# Fitting a nanobody to a DUF4878 protein

A surface that mixes charged and oily side chains poses a double problem: a binder must cover the nonpolar patches without stranding the polar groups between them. Our target, a DUF4878 domain-containing protein from Enterobacterales, presents such a surface, built from helices, strands and loops. All structures and outcomes here are computed predictions that no measurement has verified.

Target sequence: MKKRVSVAMLLIGGILLSGCGEKEPGEVAKDFYLAVEKKDVDKAYGMLYLNDADLNKEMQVKGKLQMIIGESSKSISARGGTKNVEIGEVTMGESTAKVALHVTFKNGTDKNERFNLRQKDKEWKVLLR

Starting nanobody: EVQLVESGGGLVQAGGSLRLSCAASGSIDIYRLRRWYRQAPGKQRELVASIGVGGPPIYVDSVKGRFTISRDNAENTLYLQMNSLKPEDTAVYYCWDFSIPSSSPEYWGQGTQVTVSS

Predicted structure:
Amino acid sequence: MKKRVSVAMLLIGGILLSGCGEKEPGEVAKDFYLAVEKKDVDKAYGMLYLNDADLNKEMQVKGKLQMIIGESSKSISARGGTKNVEIGEVTMGESTAKVALHVTFKNGTDKNERFNLRQKDKEWKVLLR
Amino acid sequence: EVQLVESGGGLVQAGGSLRLSCAASGSIDIYRLRRWYRQAPGKQRELVASIGVGGPPIYVDSVKGRFTISRDNAENTLYLQMNSLKPEDTAVYYCWDFSIPSSSPEYWGQGTQVTVSS
């Protein structure tokens, strides 16, 4: 069962693993930025690297996250919204990564965003320092 | 526990520049919002500038084009570059930090005085 399920999930999961495994830190940072723009608090929360104490305080953490995301989304909207997000330099450590994003806005301005990430259970999570 | 310490205030002539720094003690691995506030004598504390994650900084209209908020996450330091200073910018400037952990209150610095002479 496990090997057959793994093989079947590898065929379906091969599509998923191929889609999920490529450029993980860079794609995670980009997806987090887009979740912030959309005010998708649940998605953004799931992408954070949280310590164990905060995993038991989801509502409090989400409430704080919602405040921070709300301001960021408002500032993006004030620039007309995001035109493009390019993944720039990705610097890999043993279980850490630093990602540069180049964001262009619809009003013609741009910004370089940097994210720190750390692996938890083989998934890249966003450190917001 | 995070402690915020402002520096860089002082007396400056109108038209001059100052750079404020806010050093934060402690290691924070969590999403945060950083701000500068100011309080002039006899007035309420007001937002000056704010910087979060994923978006450009926000400024109060009276300082747009003159002030620039920035941060150095490696050094846990927040900056406010203040150019073209005016007498109405005279105030105590406070840094502020708000972060995700449930155990973290919002943090305030002690303030740094900025005085702009005509």

Numbering runs sequentially along each chain, without an antibody scheme. Each step makes a swap in the running best, the best nanobody so far.

## The CDR3 and CDR2 loops

Is S103D expected to increase affinity for the target? No, little change is expected. Neither serine nor aspartate at this CDR3 position makes lasting contact with the target, so the new charge has no evident partner. The starting design remains the running best.

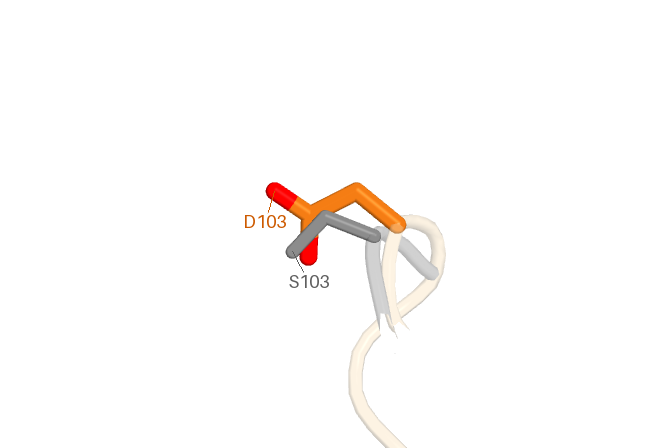
S103D has no target residue near enough to draw; close-ups show the old side chain in gray, the new in orange and target residues in blue. In every panel, a dashed line is a polar contact in that particular model; the discussion ignores those that don't recur across predictions.

What does G54L do to predicted affinity? It raises it. The CDR2 glycine only grazes target Y33, I76 and E113. Leucine rests against target Y33, V36, E113 and F115, and its backbone hydrogen-bonds to S72. Neighbouring binder residues V53 and G55 lose backbone bonds, but filling a largely nonpolar space probably outweighs that. G54L is carried forward.

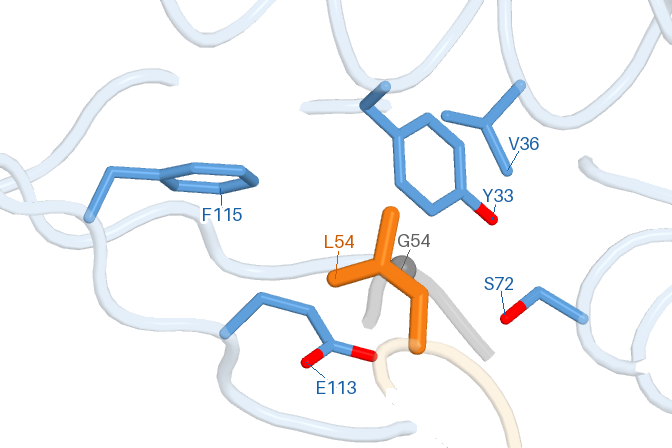
G54L with target Y33, V36, S72, E113 and F115.

Does P105L gain or lose affinity relative to the running best? It is predicted to lose a great deal. This CDR3 proline has no stable target contact, and leucine merely brushes target K64. Elsewhere, binder P101 loses its backbone bond to K64, while binder S102 gains one. Proline's rigid ring may hold the loop in shape, and it stays.

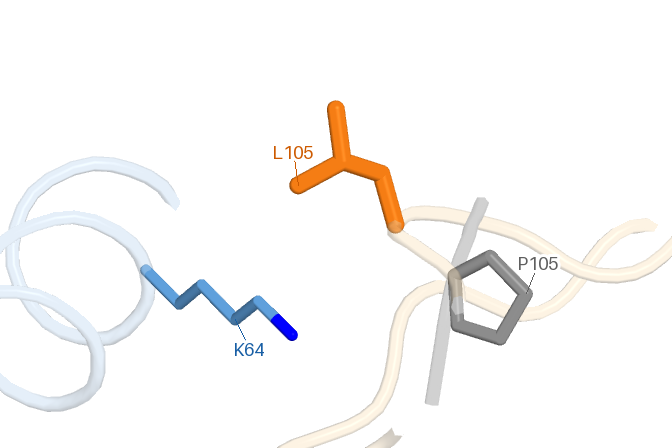
P105L with target K64.

Should we expect tighter binding from I100L? Yes, an increase is expected. In CDR3, isoleucine lies against target L65, I68 and L128, whereas leucine lies against V61 and K64. The side chains are equal in size, so moving the branch may improve the fit, though the contacts alone do not show why. I100L is kept.

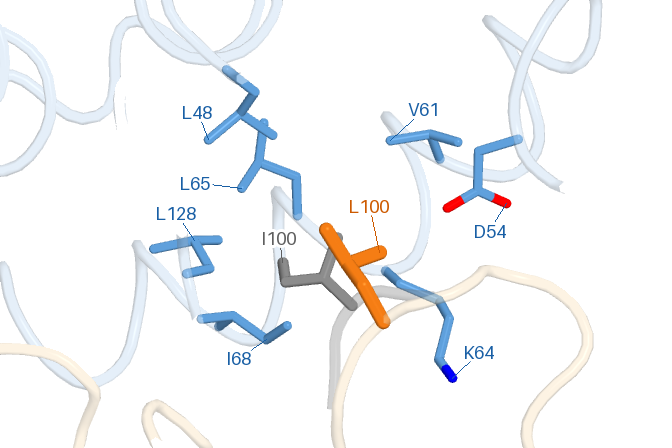
I100L with target L48, D54, V61, K64, L65, I68 and L128.

How does P56S affect modelled affinity? It lowers it. The CDR2 proline sits against target S75 and R79. Serine keeps the backbone bond to S75 but trades that packing for a hydrogen bond to R79. The polar contact apparently cannot replace the nonpolar ring, so proline stays.

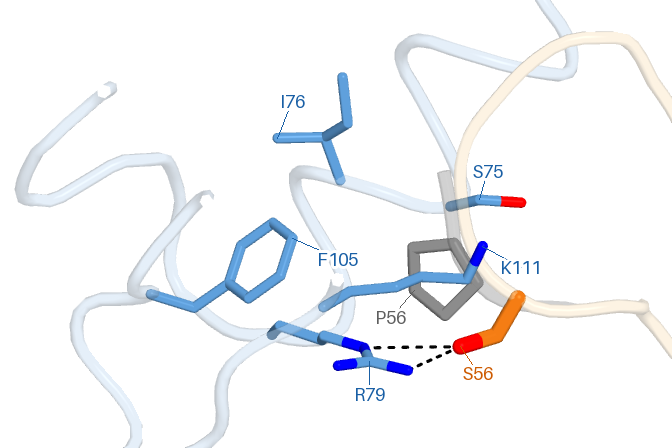
P56S with target S75, I76, R79, F105 and K111.

## Across the three loops

Is affinity gained or lost with R32G? A gain is predicted. Neither residue at this CDR1 position keeps contact with the target, so contacts do not explain the result. Removing a positive charge or freeing the backbone might help. The running best now carries G54L + I100L + R32G.

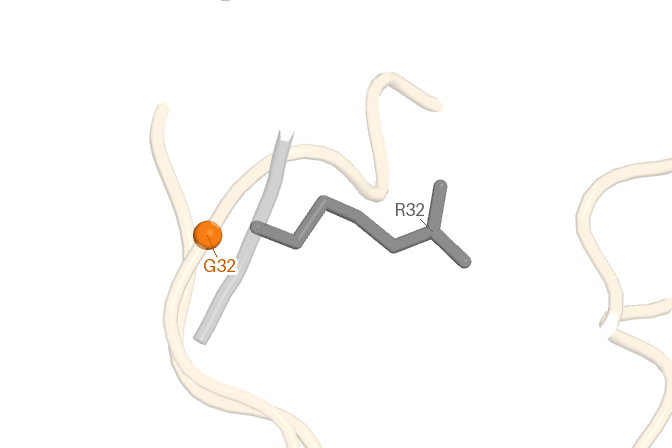
R32G, with no target residue near enough to draw.

Is P56Y expected to strengthen binding? No, a decrease is expected. Tyrosine retains proline's backbone bond to target S75 and its packing with R79, F105 and K111, and adds a hydrogen bond to the D110 backbone. However, it no longer packs against S75, and binder L54 slips away from target F32 and S72. The large ring may displace CDR2, and the swap is dropped.

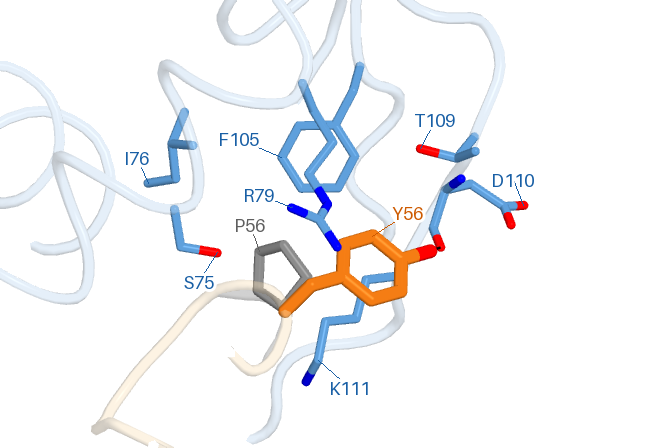
P56Y with target S75, I76, R79, F105, T109, D110 and K111.

What does S102Y do to computed affinity? It leaves it about the same. In CDR3, tyrosine preserves the backbone bond to target D54 and the packing with Q60 and V61. It gives up serine's side-chain bond to D54 and reaches target K57. The position seems to have room to spare, but the running best is unchanged.

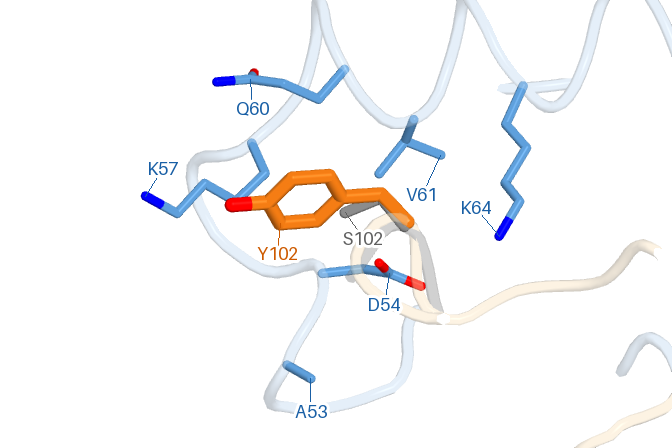
S102Y with target A53, D54, K57, Q60, V61 and K64.

Does the G52F variant gain or lose affinity? The prediction is a heavy loss. The CDR2 glycine just skims target S72, and with phenylalanine the complex cannot be modelled reliably, so there are no new contacts to interpret. The ring may not fit, or the loop may need glycine's backbone freedom. Glycine stays.

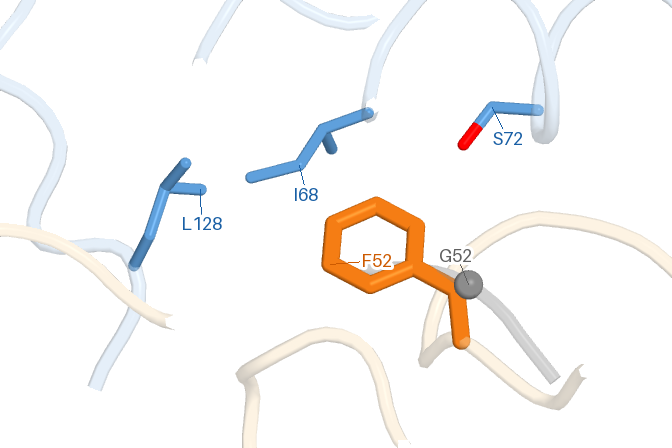
G52F with target I68, S72 and L128.

Is an increase in affinity expected from F98S? No, a large decrease is expected. The CDR3 phenylalanine covers target K64, M67 and I68, while serine hardly reaches K64 and M67. Binder S102 also loses its hydrogen bonding to target D54. The ring probably both buries this nonpolar stretch of helix and steadies the loop, so it is retained.

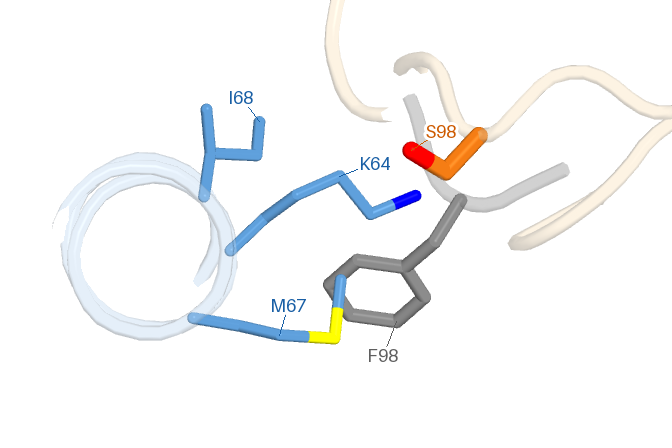
F98S with target K64, M67 and I68.

What happens to predicted affinity with S104G? It falls. Both residues bond to target K64 through the backbone, though with glycine binder S102 draws away from target Q60 and V61. The direct contact does not explain the loss, but glycine may make CDR3 too flexible. Serine stays.

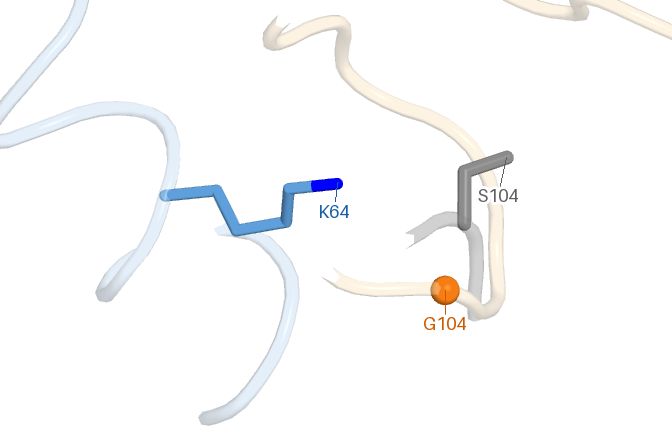
S104G with target K64.

Does P56A gain or lose affinity against the running best? It is predicted to lose affinity. Proline's backbone bond to target S75 and its packing with S75, R79, F105 and K111 give way to faint contact with S75 and K111. Binder I58 also leaves target S75. Alanine is nonpolar but probably too small to cover this patch, and it is not kept.

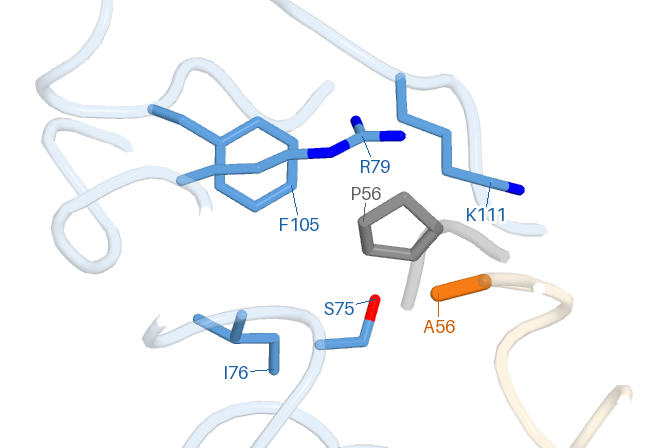
P56A with target S75, I76, R79, F105 and K111.

## The target's C-terminus and the rim of the site

Is Y31D expected to raise affinity? No, it should stay about level. The CDR1 tyrosine leans on target L128 and R129 and hydrogen-bonds to R129. Aspartate still lies against both, but bonds to L128 backbone to backbone instead. Its negative charge brings no evident benefit beside the arginine, and tyrosine stays.

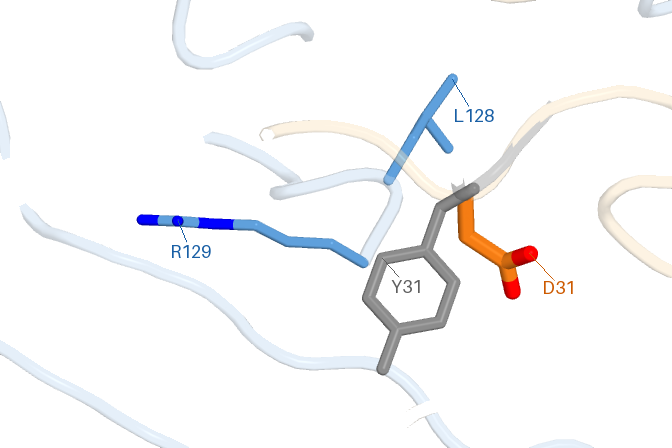
Y31D with target L128 and R129.

What does Y31W do to modelled affinity? It leaves it essentially unchanged. Tryptophan keeps the packing with target L128 and R129 and loses the hydrogen bond to R129. Since a small acid and a large aromatic both match tyrosine, this position appears tolerant. The running best stands.

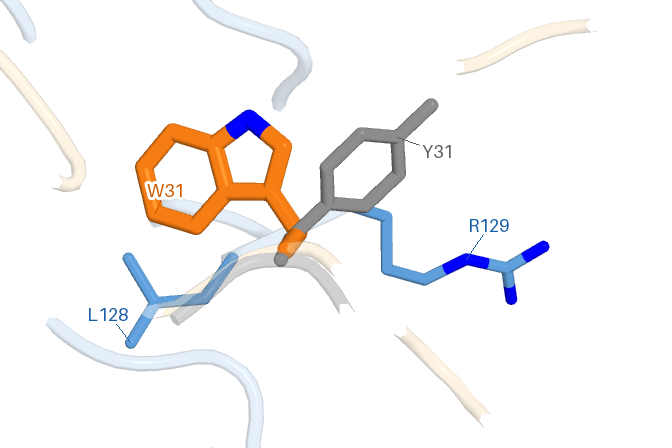
Y31W with target L128 and R129.

Does P56L gain or lose affinity? Neither, by prediction. Leucine keeps the packing with target R79, F105 and K111 but loses proline's contacts with S75. CDR2 adjusts around it, with new backbone bonds from binder G55 to target K111 and from binder P57 to target R79, while other bonds break. A medium-sized aliphatic side chain seems to suit this spot better than a small or aromatic one. With no gain, proline stays.

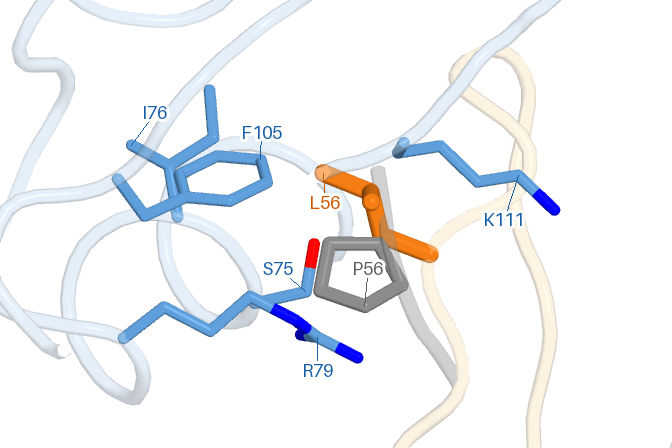
P56L with target S75, I76, R79, F105 and K111.

Should S102G be expected to improve binding? No, little change is expected. Glycine loses serine's side-chain bond to target D54 and its packing with Q60 and V61, but keeps the backbone bond to D54. Tyrosine keeps that bond too, suggesting that the backbone matters more here than the side chain. Serine remains.

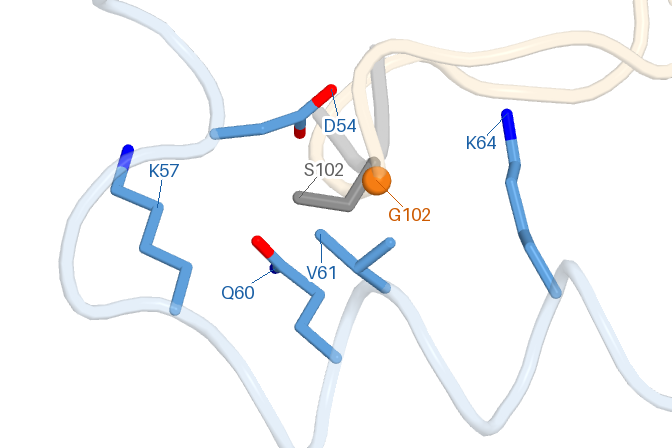
S102G with target D54, K57, Q60, V61 and K64.

How does D29Y affect predicted affinity? It leaves it much the same. The CDR1 aspartate hydrogen-bonds to target N51, whereas tyrosine rests against target R129. The contacts may be of similar worth, or neither may matter much. The swap is not carried forward.

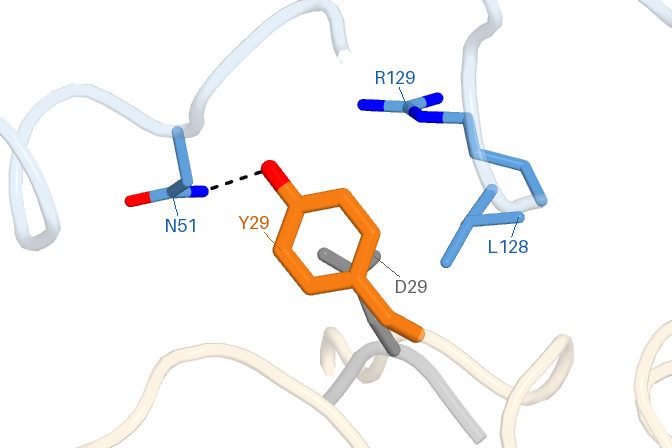
D29Y with target N51, L128 and R129.

## The whole interface

The best design overall carries R32G + G54L + I100L. It is predicted to bind far better than the starting nanobody, and its interface is modelled with confidence.

Final nanobody: EVQLVESGGGLVQAGGSLRLSCAASGSIDIYGLRRWYRQAPGKQRELVASIGVLGPPIYVDSVKGRFTISRDNAENTLYLQMNSLKPEDTAVYYCWDFSLPSSSPEYWGQGTQVTVSS

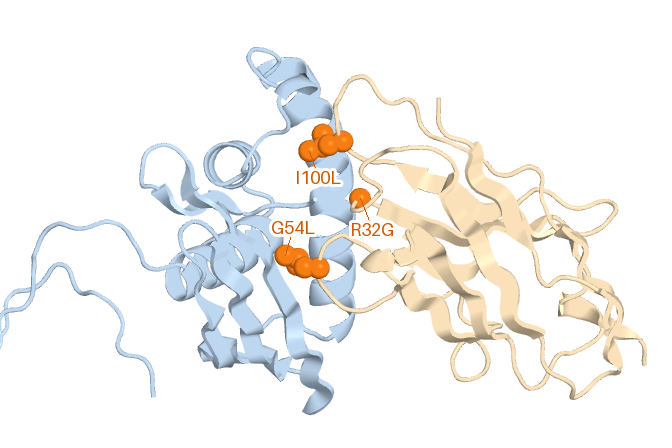
The final complex, with the target in pale blue, the binder in pale orange and side chains that differ from the start as orange spheres.

The predictions favor well-fitted nonpolar side chains in CDR2 and CDR3. Binder position 54 does well with leucine among target F32, Y33, V36 and F115. Position 56 suits proline or leucine against target R79, F105 and K111. Position 98 favors phenylalanine over serine on target K64, M67 and I68, and position 100 favors leucine over isoleucine beside target V61 and K64.

Polar contacts surround this packing. The CDR3 backbone bonds to target D54 and K64, while binder R35 forms a salt bridge and binder S50 a hydrogen bond with target E71, although neither R35 nor S50 is varied here. Binder positions 29, 31, 102 and 103 tolerate the swaps tried without a predicted gain.

Residues with little side-chain contact also count: the predictions favor glycine at binder positions 32 and 52, serine at 104 and proline at 105. Above all, they advise against a bulky ring at 52, a small polar residue at 98 and trading away the proline at 105, and less strongly against serine, alanine or tyrosine at 56 and glycine at 104.